The starting design is a 63-residue minibinder that lays two helices, joined by a loop, against a largely helical, hydrophobic surface of V-type ATP synthase subunit E.

Target: MGKSTVADTVIEDARKIAKEYSEQLEEKKKSKLHDVENAVDKLKIKKQDYLKEKTSLLARTEASRTNLEIKRKRLRMEQEVLEEIFTITKTKLENIEAKKREIILKKLISVAELEYIFSNKNDEKYARKLVGEKYKGNINTIGGISTGDPTGKIKEDFTFEALLNYVFENNLKEIRDILFGEAEYGFKCSIL

Starting design: MDEEERRELIDEAADAIEKAIIFFLIHLLESGDDRGSPLRAIRRRLLSSFRAMRERLRARARS

The predicted pose of the binder on its target:
Amino acid sequence: MGKSTVADTVIEDARKIAKEYSEQLEEKKKSKLHDVENAVDKLKIKKQDYLKEKTSLLARTEASRTNLEIKRKRLRMEQEVLEEIFTITKTKLENIEAKKREIILKKLISVAELEYIFSNKNDEKYARKLVGEKYKGNINTIGGISTGDPTGKIKEDFTFEALLNYVFENNLKEIRDILFGEAEYGFKCSIL
Amino acid sequence: MDEEERRELIDEAADAIEKAIIFFLIHLLESGDDRGSPLRAIRRRLLSSFRAMRERLRARARS
């Protein structure tokens, strides 16, 4: 009669316990591997989202930079046109016919409050005819007059250059809007 | 804008500015007032001339 001895029972129990521990270790190993795989997947997704976000930002930044470059080129071209208009207008003012230039000089002298009168060389003869000894010399101007007091500390500038600059500076926005058209609703209704 | 159109714009604009300045200078004391500053009168004349010029250029471009 083959009997299970007490020793056989102890050995069988030990094998059962060892098998249970082995299975627990395999489940722990499988669980840890799964955790590592999930962490790697999360990191991969996070990296992919980061790259997607950076790529989108780069595309928007590049489009914005390109739009700014186009705007800068347009503004530069507009500035060049305005500078040419200014230069040609200076030449037209310098070449005003003598009769009109004399009328203008007479008007400027009549509103001058300071005692001394200055003009360009071309206008000296007529200016001396009008003001006599108040004419104190030539200045480098395309036309018009400059005035001064006897001390030389107070001066007024009624030259054509000063007037042309004044017209441009005070009307630049409106001139741009009319000539180039993009800002026609940019008129401020300050009149309202 | 082609070069011919650009040159015409520049020449007409310069002419308008010159004429507005000459008008202001000639009427400096006589104007009395257009119910406003002489500068307001020069601005009005200048802007009216520019608008007429731009309309002529636009009409030419459509043809």

The binder's first helix runs from target Val81 past Leu93 to Ile104, its loop reaches Val111, and its second helix follows the stretch from Tyr166 to Leu179. Below, residues numbered up to 63 are the binder's and higher numbers are the target's. All structures and outcomes are computed, and none is confirmed by experiment. Each mutant is compared with the parent, the best design so far.

How do R7M, I26L and L28M together affect binding strength?

Result: Predicted strength is about unchanged, so the parent stays. Leu26 keeps target Ile103 and adds Ile104 and a backbone hydrogen bond to Lys107. In the loop, Met28 reaches beyond Val111 to Lys107 and Leu108, while position 7 has no lasting contact either way. The added contacts bring no evident gain.

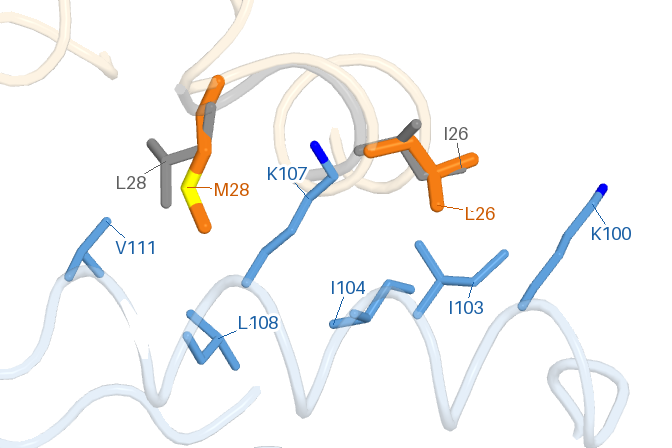
I26L and L28M near target Ile103, Lys107 and Val111, with old side chains gray, new ones orange and target residues blue. Dashes in these pictures mark polar contacts in a single prediction; some don't hold up in repeat predictions, and the text doesn't count them.

Is the L9M, I10V, L47S mutant a stronger or weaker binder than the parent?

Result: Weaker, by prediction. Met9 adds target Val81, but the shorter Val10 loses Val81 and Ile88. Ser47 only grazes Glu174, where leucine rested against both Glu174 and Ile178. Lost hydrophobic cover may be the cost, though no single mutation can be blamed.

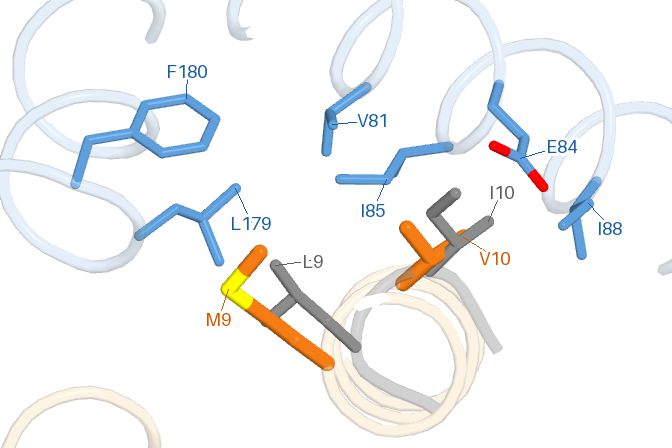
I10V and L9M beside target Val81, Ile85, Ile88 and Leu179.

Do I17L, R35F and R54K make the binder less effective?

Result: No, it is modelled as more effective, and this mutant becomes the parent. Leu17 keeps target Thr89 and Phe168 and adds Leu164. Arg35 had no steady partner, whereas Phe35 meets Phe158. Lys54 hydrogen-bonds to the backbone of Leu179 instead of Asp177 and Ile178. The new nonpolar contacts plausibly help, but the credit belongs to the set.

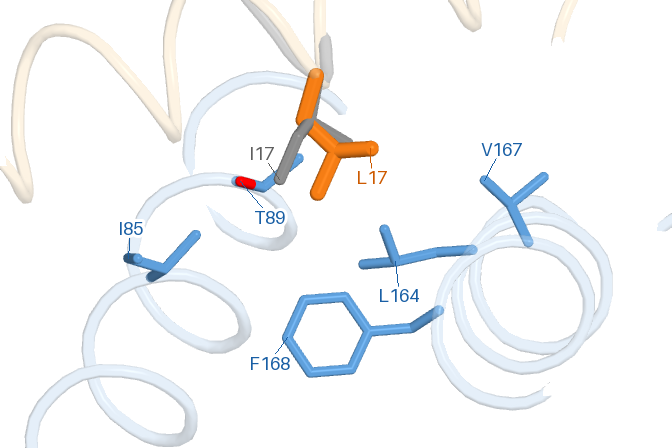
I17L among target Thr89, Leu164 and Phe168.

Are R43Y, L46M and R51D together beneficial, detrimental or neutral?

Result: Strongly detrimental in the prediction. Tyr43 can hydrogen-bond to target Glu174 but cannot replace arginine's salt bridge. Asp51 loses Ile178, and Met46, like the leucine before it, only brushes the target. Removing two positive charges and adding a negative one probably suits this acidic stretch poorly.

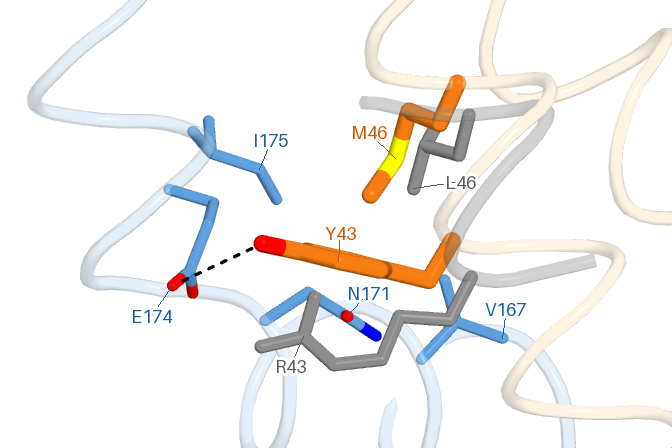
R43Y and L46M facing target Val167, Asn171, Glu174 and Ile175.

Would you expect I42M to help the binder engage the target?

Result: Yes, it is predicted to help, and it is carried forward. Ile42 makes no steady contact, while Met42 settles against target Val167. The longer, flexible side chain apparently bridges a gap that the branched isoleucine cannot.

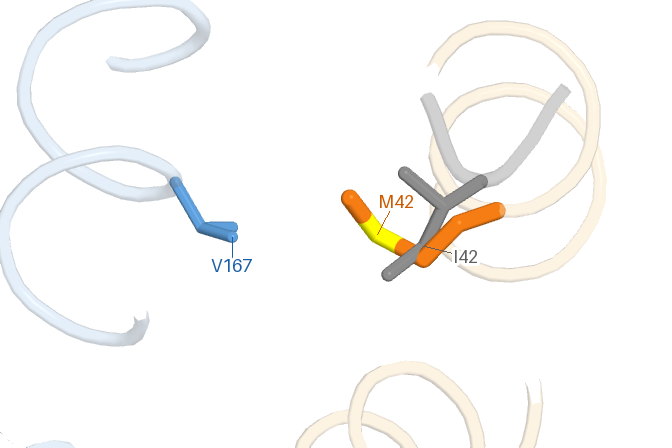
I42M next to target Val167.

Is binding lost with D11E, L17M and F24I?

Result: Yes, predicted binding declines sharply. Glu11 gains a salt bridge with target Lys92 and Ile24 retains Leu163, but Met17 gives up Leu164. Elsewhere, Phe35 loses Val111 and Leu39 loses Tyr166. Loosened packing may outweigh the new charge pair.

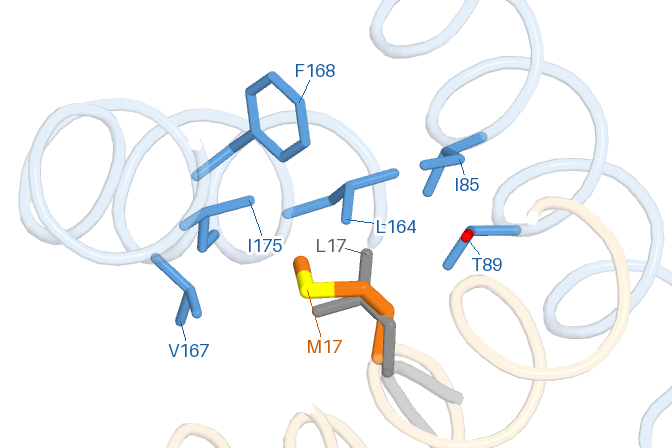
L17M among target Thr89, Leu164 and Phe168.

What does L39N do to binding strength?

Result: Computed strength decreases. Leu39 lies against the ring of target Tyr166, and the polar Asn39 does not hold that contact. Ile21 and Phe24 also lose Leu163, suggesting that this leucine helps seat the first helix too.

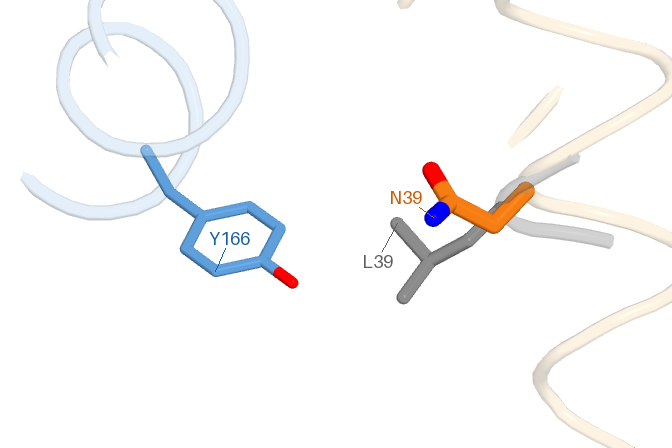
L39N beside target Tyr166.

Does the E18D, L39G, R51Y mutant bind more strongly or more weakly than the parent?

Result: Far more weakly, according to the prediction. The shorter Asp18 keeps target Lys92 but loses Leu93, and Gly39 has no side chain to offer Tyr166. Tyr51 still touches Ile178. Glycine may also destabilize the second helix, but these effects cannot be separated.

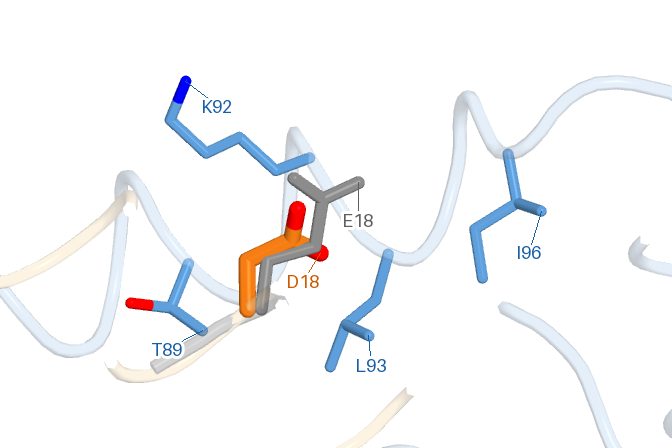
E18D near target Lys92 and Leu93.

Do I10S, L29E and M53V leave the binder less effective?

Result: No, it is predicted to be more effective, and all three mutations pass to the new parent. Ser10 trades packing against target Val81, Glu84 and Ile85 for a hydrogen bond to Glu84. Glu29 barely reaches Val111, which leucine covered, and Val53 loses a faint touch on Leu179. Meanwhile Arg6 gains a salt bridge with Glu80, and Ala14 meets Ile85. The first helix may sit better, though the contacts do not clearly explain the gain.

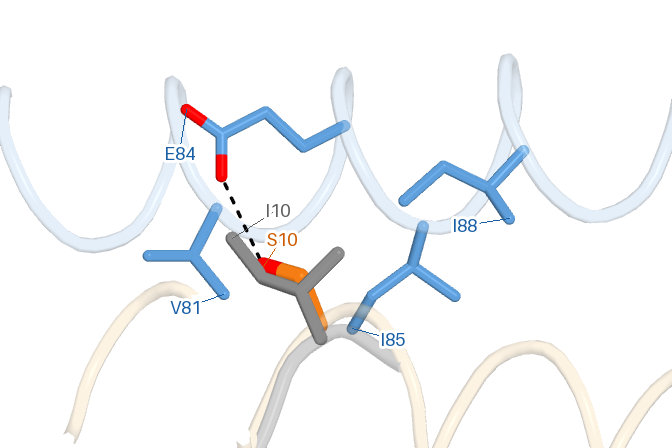
I10S beside target Val81, Glu84 and Ile85.

Which label fits R6Y, L17G and L39Y together: beneficial, detrimental or neutral?

Result: Detrimental, as modelled. Tyr6 adds packing against target Met77 and Phe180 but forfeits salt bridges with Glu80 and Glu84. Gly17 abandons Leu164 and Phe168, probably leaving a cavity. Tyr39 keeps Tyr166 and hydrogen-bonds to Asn171, so it is a less obvious suspect.

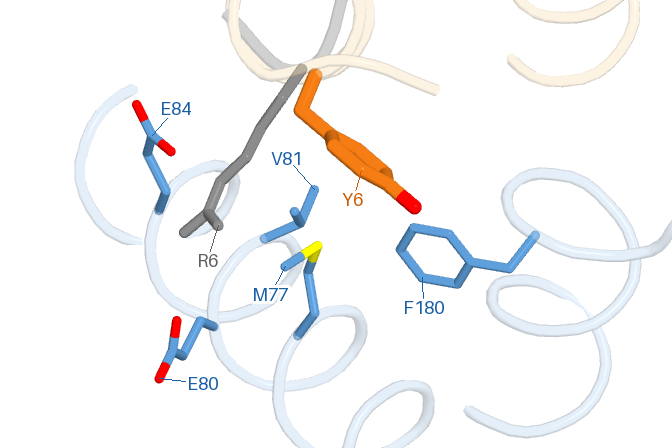
R6Y among target Met77, Glu80, Glu84 and Phe180.

Should L46N help the binder engage the target?

Result: No, it is expected to hinder engagement severely. Leu46 only grazes target Val167, so losing that touch hardly explains so large a drop. However, Leu17 also loses Leu164, Ile22 loses Lys100 and Phe35 loses Val111. Leu46 may support the binder's hydrophobic core, where a polar amide would fit badly.

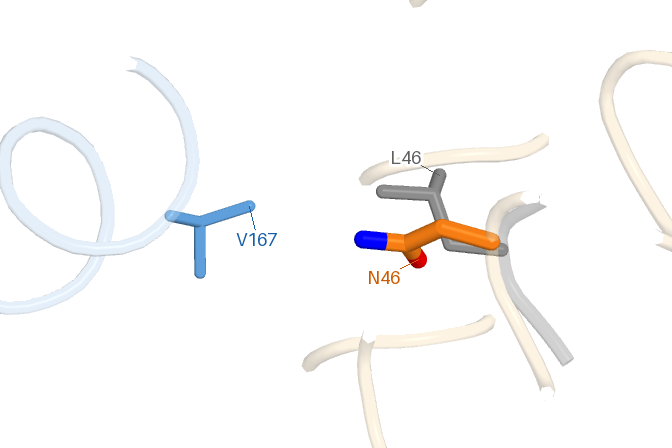
L46N near target Val167.

Is binding lost with D15N, L28I and E55D?

Result: No, predicted binding is preserved, and the parent stays. Ile28 touches target Lys107 and Val111 just as leucine does. Position 15 remains at the fringe of Lys92, and position 55 has no steady contact. These conservative mutations seem easily accommodated.

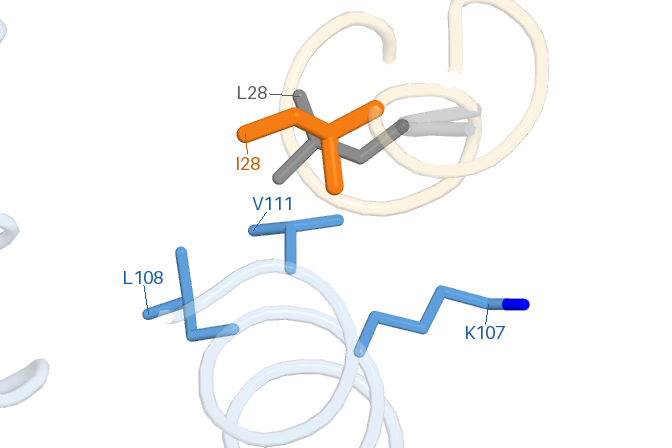
L28I beside target Lys107 and Val111.

How does binding strength respond to D15T, E30R and S31H?

Result: It is essentially unaffected in the model. Thr15 hydrogen-bonds to target Lys92, and His31, like serine, finds no partner. Where Glu30 only skimmed the surface, Arg30 forms salt bridges with Glu113 and Glu156 and a hydrogen bond to the Val111 backbone. Such charge pairs may gain little because water competes for them.

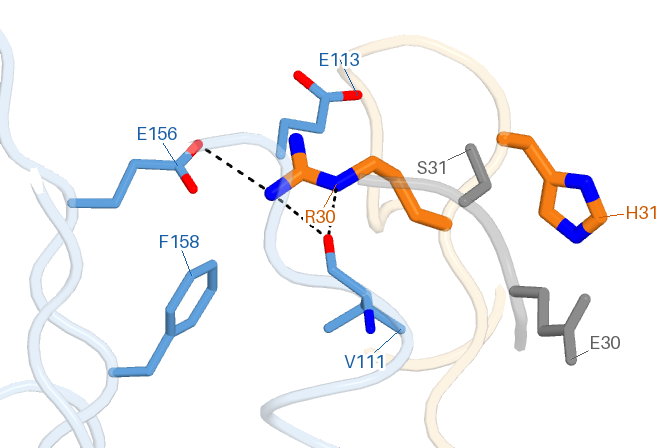
E30R and S31H near target Val111, Glu113 and Glu156, with the old binder laid onto the new pose.

Is the S10I, E18A, L46F mutant stronger or weaker than the parent?

Result: Neither, it is predicted to be about on par. Ile10 exchanges the hydrogen bond to target Glu84 for its earlier packing, and Ala18 loses Leu93. Phe46 reaches Val167, Asn171 and Ile175, consistent with a preference for hydrophobic bulk there. Gains and losses may cancel.

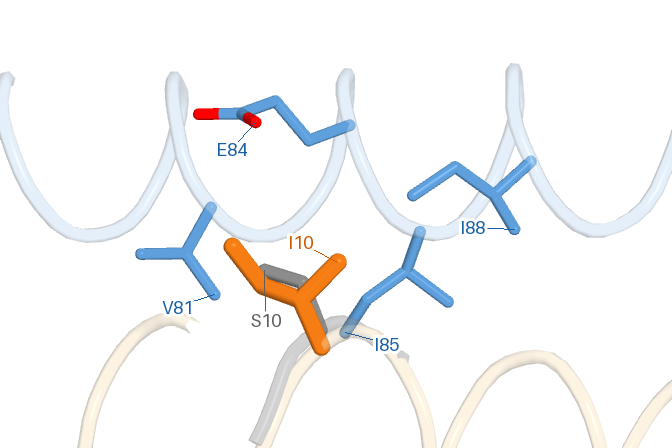
S10I beside target Val81, Glu84 and Ile85.

Does L39N make the current parent less effective?

Result: Yes, it is again computed to be less effective. Asn39 keeps only a glancing contact with target Tyr166, and Phe35 loses Phe158. The same outcome in two parents supports a need for nonpolar packing at position 39.

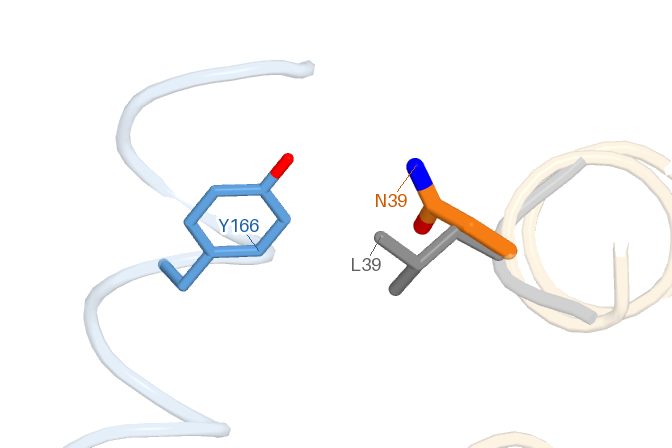
L39N next to target Tyr166.

Is the combination of D15G, M42F and L47M beneficial, detrimental or neutral?

Result: Neutral in the prediction. Phe42 takes over methionine's contact with target Val167, and Met47 adds Asn171 and Ile175 to Glu174 and Ile178. Gly15 stays marginal to Lys92. Positions 42 and 47 appear to accept more than one large hydrophobic residue.

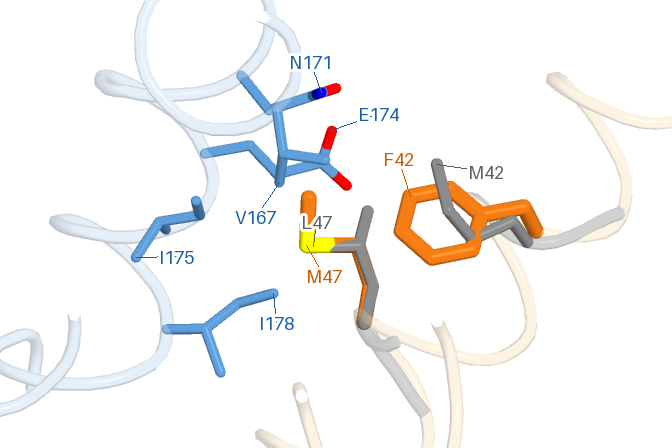
L47M and M42F along target Val167, Asn171, Ile175 and Ile178.

Would you expect L9M, L47Y and F50M to improve engagement?

Result: No, modelled engagement seems unaffected. Met9 extends from target Val81 to Leu179 and Phe180, Tyr47 adds a hydrogen bond to Asn171, and Met50 adds Ile178. Arg43 loses its salt bridge with Glu174, which may offset these additions.

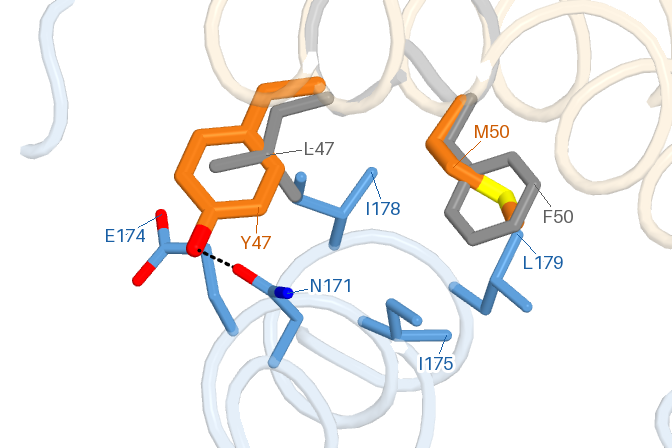
L47Y and F50M facing target Asn171, Ile175, Ile178 and Leu179.

The best design overall carries I10S, I17L, L29E, R35F, I42M, M53V and R54K. It is predicted to bind far better than the starting design, with a confidently modelled interface.

Final design: MDEEERRELSDEAADALEKAIIFFLIHLEESGDDFGSPLRAMRRRLLSSFRAVKERLRARARS

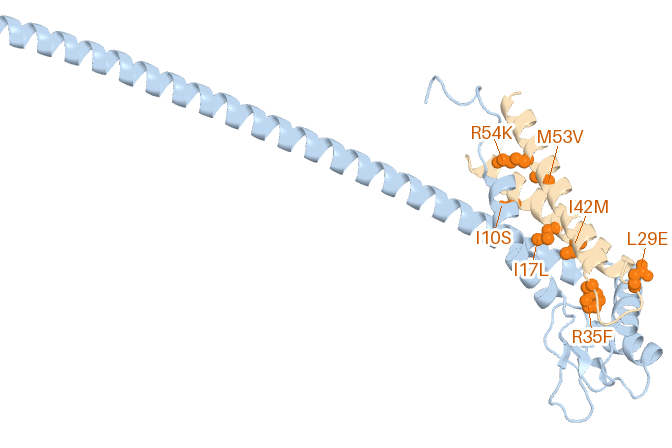
The final complex, with the target pale blue, the binder pale orange and side chains that differ from the start as orange spheres.

The predictions favor a continuous hydrophobic face on the binder. Leu17, Ile21 and Leu25 cover target Leu93, Phe160, Leu163, Leu164 and Phe168, while Phe35 meets Phe158 and Phe50 covers Ile175 and Leu179. The clearest evidence, from single mutations, favors leucine over asparagine at 39 against Tyr166, methionine over isoleucine at 42 against Val167, and a hydrophobic residue at 46. At the edges, the favored designs keep Arg6 by Glu80 and Glu84, and Arg43 by Glu174. Positions 10, 15 and 28 tolerate some variety.

The predictions argue against small or polar replacements at 39 and 46. Less certainly, since the mutations came in groups, they disfavor glycine or methionine at 17, serine at 47, aspartate at 51 and tyrosine in place of either arginine. Extra contacts alone often leave predicted binding unchanged.